# Side-chain changes in a minibinder against SUKH-1

The target was the SMI1/KNR4 family protein SUKH-1, from the Terrabacteria group.

Target sequence: MLKGYKVGIDDLFNQLGSIPGAKTGKGPRHPTQPANEIQKSIDDFLLSYPALRNDPGYVDFLEKYAGAYIENEDQTQIVDILGFSNVSTHIIDMEGPVVNEHGFLIFAQCIYSSIHDGKLTDSYEHDFAFSVTGAEGIYWISTTLHTQNQPFIFYAENFLQWLRNLISAGGIFERPHFK

Starting binder: EDLEAYAGKTFPEKLQVFLDDVDFNTRRYLFKLRRTGGKLTLEQLIKLTTRYILEIIEVTEDFLEAAFG

Structure prediction before any mutation:
């Protein structure tokens, strides 16, 4: 695999970790299980979805970081970037990246909320994903629309560009509109 | 014997690794609960609590060694 992409992910995760409200699962993997069990989970995942090797920045991310969690100051946006970790993957069986029923590999899960009278209201859920059956790139997917087709919109060329967009926006995403 | 994440680290560095892991996983669990409308199951809570109790013991022992060694 190309080593130039590991430098890019490290720089971007350092920048991401500097954003207020961001927590990164960086550094050594948490050790309640042997490191080889996490590596096996990553290896098995990449064997199941070989097209992901067309995004070497994402492969580097999987092998170096357990994910990231970003919550903006007023809690109106939360982004959870999914990865593999001993705690989430092996101890308490929380989901890592997962393919949905429409052939999209979800790598980040998000909530958008409005504020009304000082309270969070009107939560809206969406995901970011790779298409494992379609064109390359990253897609925004609404999880709250259940009409004729689940809406999806091309959002970024690859994982590192997706991260750059998130960092440039200060840890929030620009939500596309359907209409 | 140090776990892999703690290998070759001083006590302050080990403590920081532990605290970062607790903070990261706790925030992610609260997010998943908001999203699913669910609560931690008793089994999940026991697993997580047991894991962090064991880590606290190890970090505490290393703290005493670093402070008085």
């Amino acid at each position: 695999m190309l080593k130039g992409y590991k430098v890019g992910i490290d720089d971007l995760f350092n920048q991401l970790g500097s954003i207020p409200g961001a927590k990164t699962g960086k550094g050594p993997r948490h050790p309640t299980q042997p490191a080889n069990e996490i590596q096996k989970s990553i290896d098995d995942f990449l064997l199941s979805y070989p097209a992901l090797r067309n995004d070497p920045g994402y492969v580097d991310f999987l092998e170096k970081y357990a994910g990231a969690y970003i919550e903006n100051e007023d809690q109106t946006q939360i982004v959870d970037i999914l990865g593999f970790s001993n705690v989430s993957t092996h101890i308490i069986d929380m989901e890592g990246p997962v393919v949905n029923e429409h052939g999209f590999l979800i790598f980040a899960q998000c909530i958008y909320s409005s504020i009304h009278d000082g309270k969070l209201t009107d939560s809206y859920e969406h995901d970011f994903a790779f298409s494992v059956t379609g064109a390359e790139g990253i897609y925004w997917i609404s999880t709250t629309l259940h009409t004729q087709n689940q809406p999806f919109i091309f959002y970024a060329e690859n994982f590192l560009q997706w991260l750059r967009n998130l960092i440039s926006a200060g840890g929030i995403f620009e939500r596309p509109h359907f209409k | 014997e140090d776990l892999e994440a703690y290998a070759g680290k001083t006590f302050p560095e080990k403590l920081q690794v532990f605290l970062d892991d607790v903070d990261f996983n706790t925030r992610r669990y609260l997010f998943k609960l908001r999203r699913t409308g669910g609560k931690l199951t008793l089994e999940q809570l026991i697993k997580l609590t047991t894991r962090y109790i064991l880590e606290i013991i190890e970090v505490t022992e290393d703290f005493l060694e670093a402070a008085f060694g």

All structures and effects on binding were computed rather than measured, each outcome reflecting how a structure prediction model judged the interface.

## Asparagine in place of Arg34

Asparagine in place of Arg34, in the binder's first helix, was predicted to impair binding. The arginine had only grazed target Gln75, Ile78 and Ile111, and the variant could not be placed reliably, so the contacts explained little. The starting design remained the template, the best design so far and the basis for the next variant.

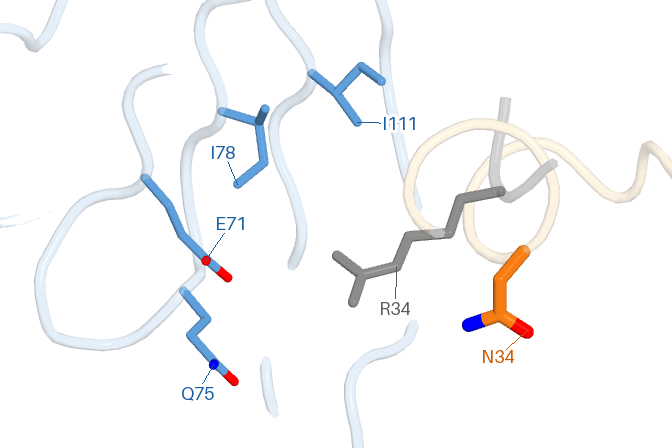
Asparagine (orange) in place of Arg34 (gray), with target Gln75, Ile78 and Ile111 in blue. Throughout, dashed lines are the polar contacts of just the one model drawn; the discussion ignores those that don't recur across predictions.

## Histidine in place of Leu3, phenylalanine in place of Arg35

Together, these changes were predicted to diminish binding. Binder Leu3, in a loop, had rested on target Pro31. Arg35, in the first helix, had formed salt bridges with target Glu125 and Asp127 and hydrogen bonds to the backbone of Cys110 and His126. Phenylalanine could supply neither, a plausible cost, although the variant's pose was uncertain and the changes were not separated.

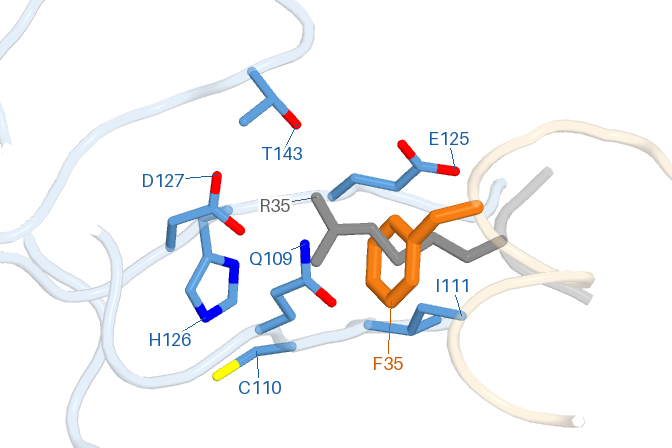
Phenylalanine in place of Arg35, overlaid on the template's pose, with target Cys110, Glu125, His126 and Asp127.

## Tyrosine in place of Asn25

Tyrosine in place of Asn25 was predicted to improve binding greatly. This first-helix position exchanged contact with target Val87 for packing on Pro28, and the binder shifted. Its Arg51 gained a hydrogen bond to the backbone of target Ser85, while some packing elsewhere was lost. Aromatic rings pack well on proline, which may have favored the new pose. This variant became the template.

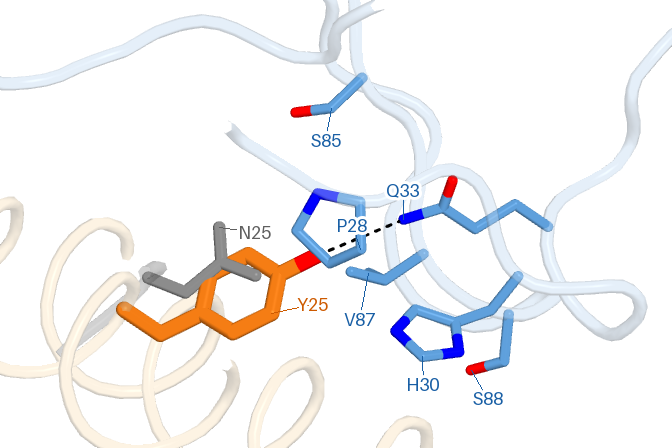
Tyrosine in place of Asn25, with target Pro28, Ser85 and Val87.

## Histidine in place of Tyr25, arginine in place of Lys32

This pair of first-helix changes was predicted to impair binding severely. In the template, Tyr25 lay against target Pro28 and Lys32 formed a salt bridge with target Glu95. Although a ring and a positive charge were retained, no dependable pose emerged, leaving the cause unresolved.

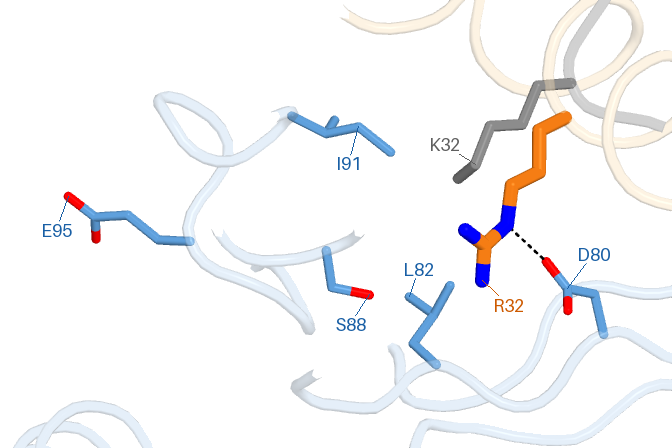
Arginine in place of Lys32, with target Asp80, Ile91 and Glu95.

## Glycine in place of Arg34

Glycine here was predicted to diminish binding sharply. In this template, Arg34 packed against target Ile111 and hydrogen-bonded to Ser113; the variant had no reliable placement. Removing the side chain presumably sacrificed those interactions, and the flexibility of glycine may also have weakened the helix.

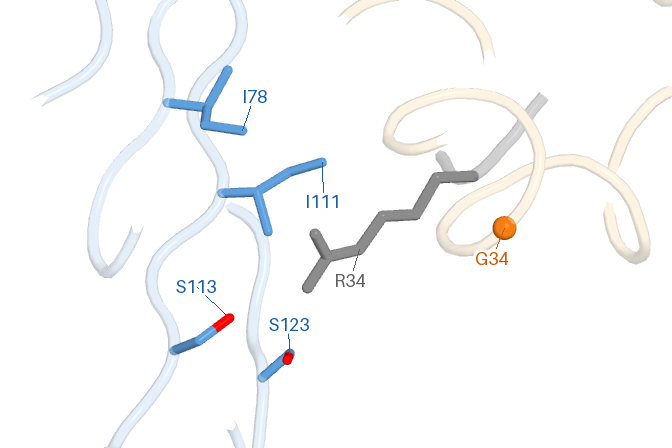
Glycine in place of Arg34, with target Ile111 and Ser113.

## Leucine in place of Tyr25

Leucine in place of Tyr25 was predicted to impair binding. Unlike the tyrosine on target Pro28, it found no lasting partner. Binder Arg28 and Arg51 also lost their hydrogen bonds to the target backbone at Ala66 and Ser85, respectively. Hydrophobicity alone therefore seemed insufficient here.

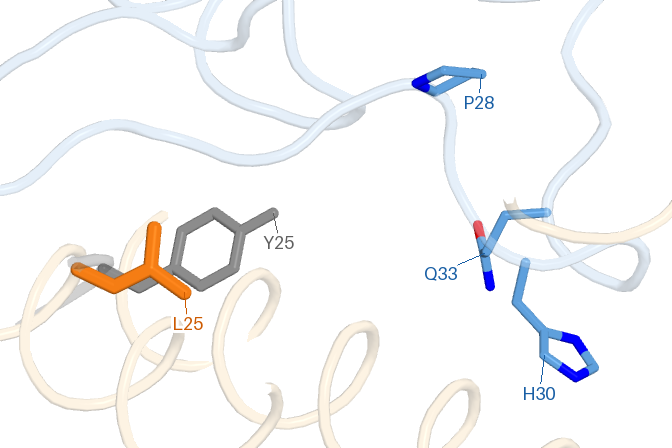
Leucine in place of Tyr25, with target Pro28, His30 and Gln33.

## Glutamate in place of Arg34

This charge reversal was predicted to impair binding greatly. Glutamate kept neither the packing on target Ile111 nor the hydrogen bond to Ser113, although binder Arg28 regained packing on target Asp80. Because glutamate suits helices, the result pointed to a need for arginine's reach and chemistry beyond helix stability.

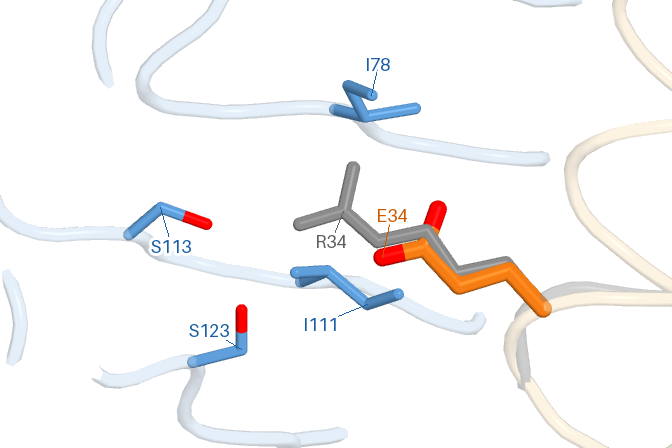
Glutamate in place of Arg34, with target Ile111 and Ser113.

## Asparagine in place of Phe31, tryptophan in place of Leu54

In combination, these changes were predicted to diminish binding. Binder Phe31, in the first helix, had covered target strand residues Ile78, Asp80, Gln109, Cys110 and Ile111, whereas asparagine touched only Tyr69. In the second helix, position 54 moved from target Val87 to His30 and Pro31 as the pose shifted. Lost aromatic packing was a likely cost, but the tryptophan could have contributed.

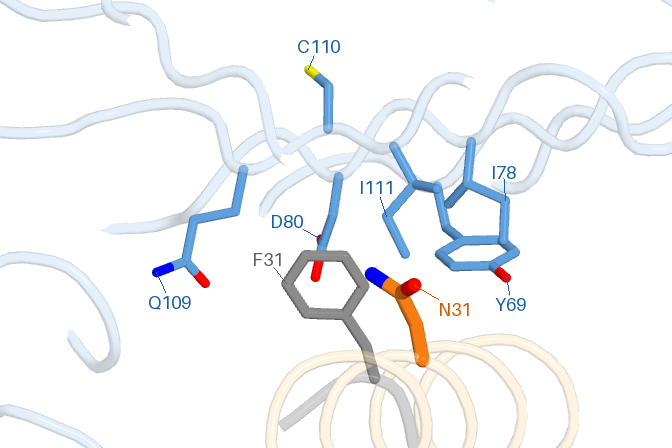
Asparagine in place of Phe31, with target Tyr69, Ile78 and Ile111.

## Glutamate in place of Asp21

Glutamate in place of Asp21, in the first helix, was predicted to boost binding. The aspartate had contacted target Pro28 and hydrogen-bonded to His30; glutamate instead formed a salt bridge with Arg29 in the same target loop. Its extra methylene probably brought the charge within reach. Binder Glu58 also gained contact with that arginine, and the change was carried forward in the template.

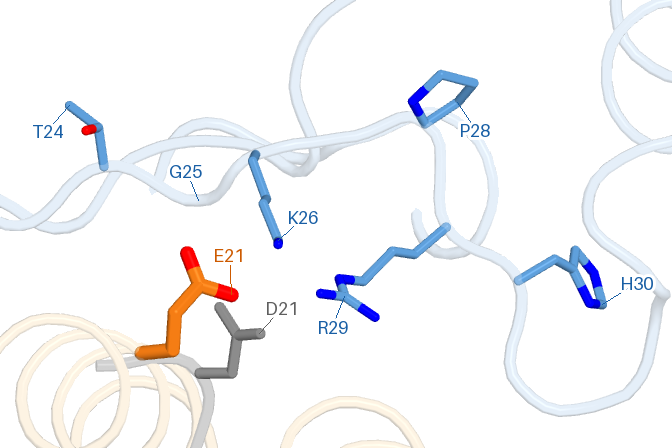
Glutamate in place of Asp21, with target Pro28, Arg29 and His30.

## Glutamine in place of Tyr6, valine in place of Phe31

These changes were predicted to impair binding severely. Neither residue at binder loop position 6 held a steady contact. Valine preserved the packing of Phe31 on target Tyr69, Ile78 and Asp80 but fell short of Gln109, Cys110 and Ile111. This suggested that position 31 needed a large side chain, though an indirect effect of the loop change remained possible.

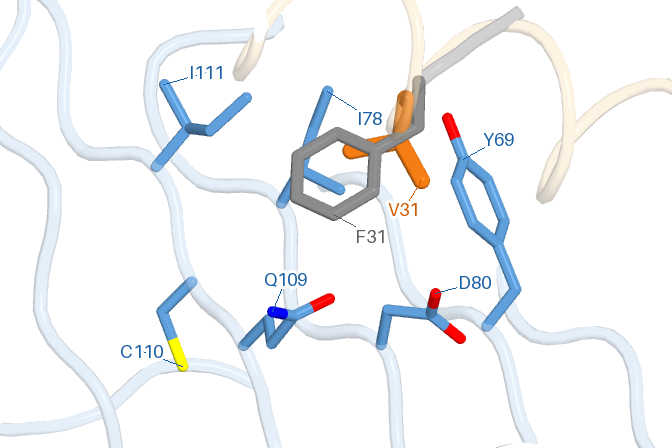
Valine in place of Phe31, with target Tyr69, Ile78, Gln109 and Ile111.

## Glycine in place of Arg34, alongside Glu21

On the template carrying Glu21, glycine was again predicted to diminish binding sharply. The contacts with target Ile111 and Ser113 disappeared, and binder Leu54 left target Pro31. The salt bridge at position 21 had apparently not made Arg34 dispensable.

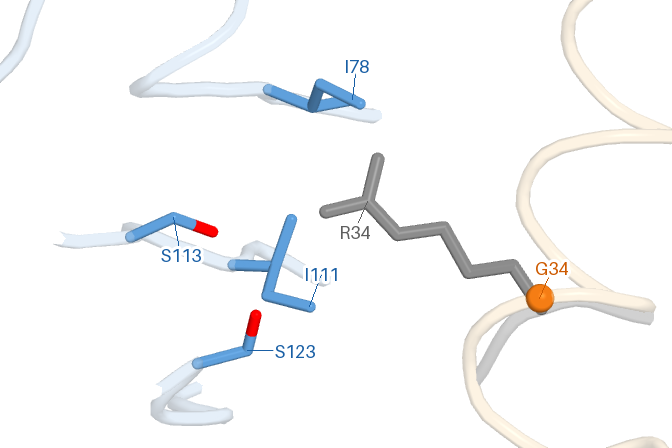
Glycine in place of Arg34, with target Ile78, Ile111 and Ser113.

## Tyrosine in place of Phe24

Tyrosine in place of Phe24, in the first helix, was predicted to impair binding greatly. Phenylalanine had lain across the target strand segments from Lys23 to Gly25 and Ala66 to Tyr69. Tyrosine slid toward target Gly27 and Pro28, the pose shifted, and binder Arg28 lost hydrogen bonds to target Ala66 and Asn86. New salt bridges to target Glu95 did not compensate. The glycine- and alanine-rich surface seemed unable to accommodate the added hydroxyl.

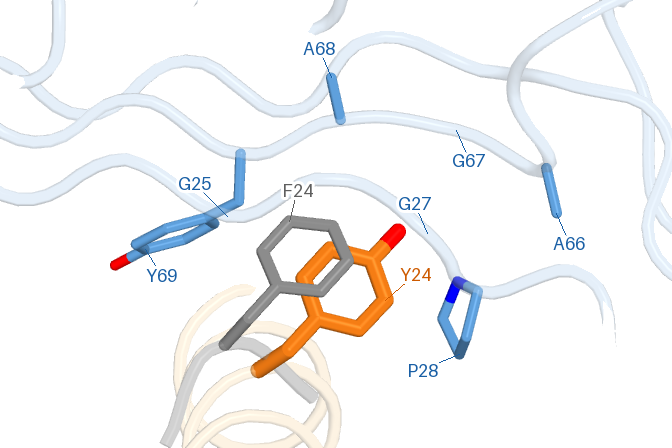
Tyrosine in place of Phe24, with target Gly25, Pro28, Gly67 and Tyr69.

## Serine in place of Phe24, lysine in place of Leu40

This pairing was predicted to diminish binding greatly. Serine merely brushed target Gly25 and Tyr69, while binder loop position 40 had no stable contact before or after. The binder shifted, losing the salt bridge from its Glu21 to target Arg29 and hydrogen bonds from its Arg28. The missing ring was the likelier cause, though it was not isolated.

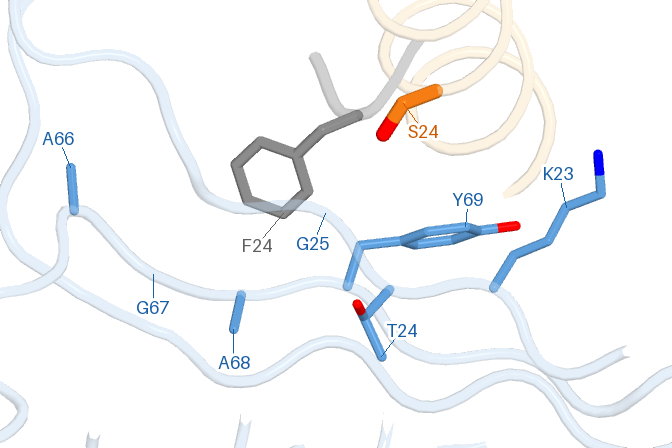
Serine in place of Phe24, with target Gly25, Gly67 and Tyr69.

## Valine in place of Arg28, proline in place of Arg51

Replacing both arginines was predicted to impair binding. Valine still packed on target Tyr69 and Asp80, but lacked the salt bridge to Asp80 and the hydrogen bonds to Ala66 and Asn86. Proline kept only target Pro31, giving up contacts that included hydrogen bonds to Ser85, and may have distorted the second helix. Either change could have accounted for the decline.

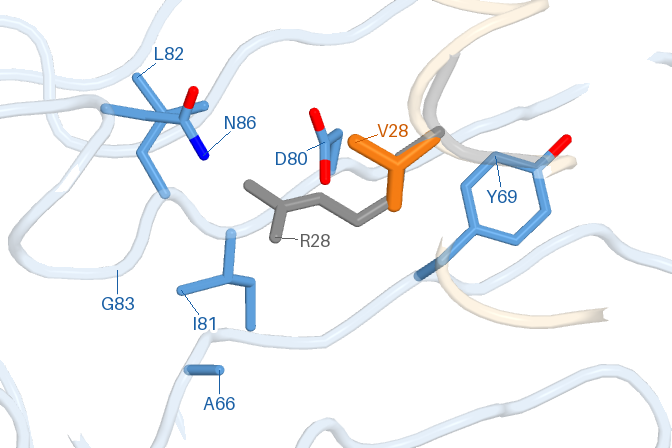
Valine in place of Arg28, with target Ala66, Tyr69, Asp80 and Asn86.

## Serine in place of Arg27, phenylalanine in place of Thr36

Together, these first-helix changes were predicted to improve binding. Serine kept the contact with target Tyr69 and added a hydrogen bond to Lys23, perhaps also easing repulsion near that lysine. Phenylalanine packed on target Ile92 and Gln109, where threonine had made no persistent contact. Either or both could have helped, and both entered the template.

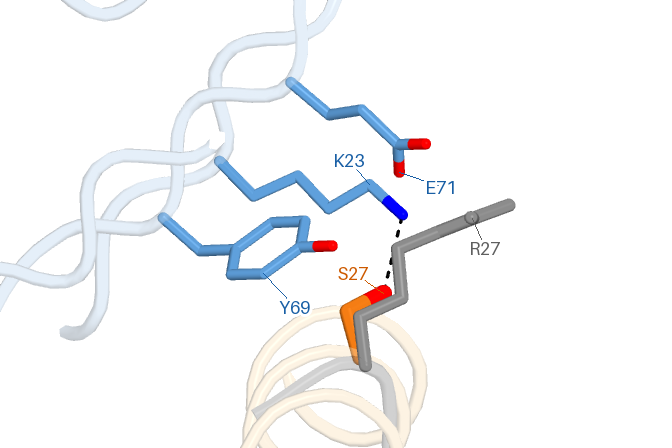
Serine in place of Arg27, with target Lys23, Tyr69 and Glu71.

## Methionine in place of Leu40

Methionine at this binder loop position was predicted to leave binding essentially unchanged. Both side chains rested against target Ile92, consistent with their similar size and hydrophobicity. The template kept leucine.

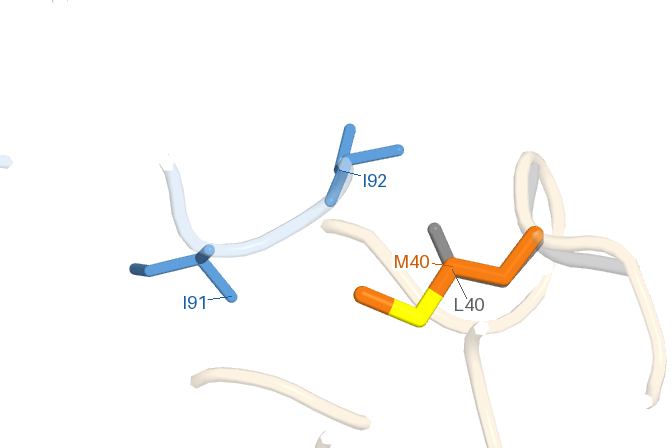
Methionine in place of Leu40, with target Ile91 and Ile92.

## Glutamate in place of Arg35

Glutamate in place of Arg35 was predicted to diminish binding. Only packing on target Ile111 survived; the salt bridges to Glu125 and Asp127 and the backbone hydrogen bonds were gone. Binder Phe31 and Arg34 also lost some packing. A carboxylate was probably repelled by this acidic patch.

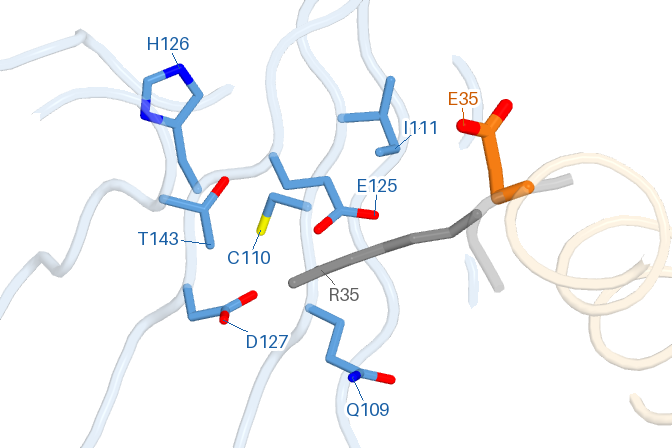
Glutamate in place of Arg35, with target Ile111, Glu125 and Asp127.

## Aspartate in place of Phe24, asparagine in place of Glu58

These changes were predicted to impair binding severely. Aspartate contacted only target Gly25 and Pro28, and second-helix position 58 traded its salt bridge with target Arg29 for packing on His30. In the shifted pose, binder Asp2 and Glu21 also lost their bridges to that arginine. Lost aromatic packing and lost charge pairing may both have mattered.

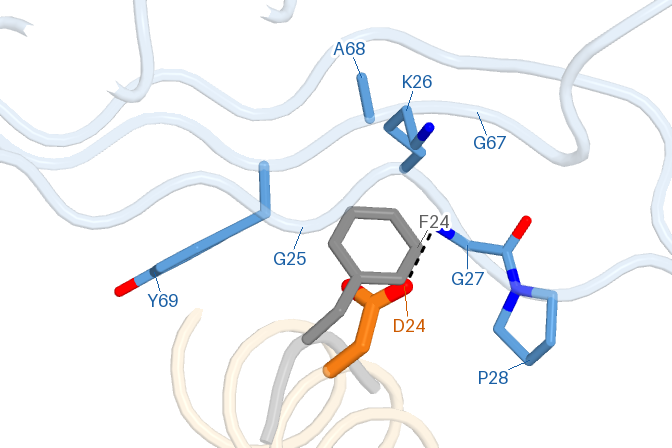
Aspartate in place of Phe24, with target Gly25, Pro28 and Tyr69.

## The resulting design and the target's preferences

The best design carried glutamate in place of Asp21, tyrosine in place of Asn25, serine in place of Arg27 and phenylalanine in place of Thr36. Collectively, these were predicted to improve binding greatly over the start.

Final binder: EDLEAYAGKTFPEKLQVFLDEVDFYTSRYLFKLRRFGGKLTLEQLIKLTTRYILEIIEVTEDFLEAAFG

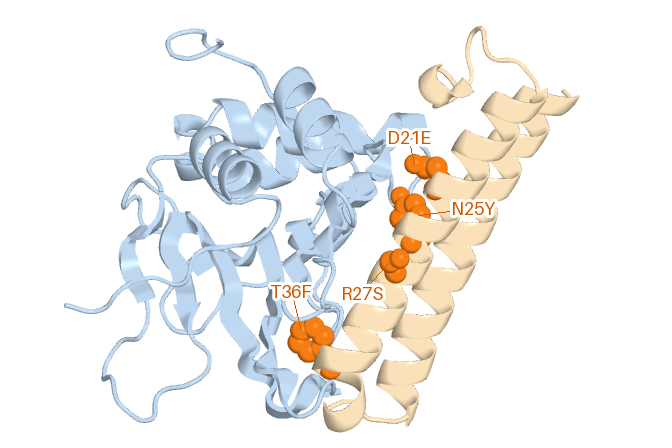
The final complex, with the target pale blue, the binder pale orange and side chains differing from the start as orange spheres.

The predictions favored an interface carried by the binder's first helix, with phenylalanines at 24 and 31 lying on the target's strands. They favored arginine at 34, against target Ile111 and Ser113, and at 35, against target Glu125 and Asp127. Tyrosine at 25 and glutamate at 21 suited the target loop around Pro28 and Arg29, both contacting Arg29 in the final model.

Support for binder Phe31 came only from paired changes, as did that for Arg28 and Arg51, facing target Asp80 and Ser85, and for Ser27 and Phe36, facing target Lys23 and Ile92. Binder position 40 accepted leucine or methionine. The models argued against small or polar replacements for the aromatic anchors, even an added hydroxyl at 24, and against leucine at 25 or shortening or reversing the charge of the interface arginines at 34 and 35.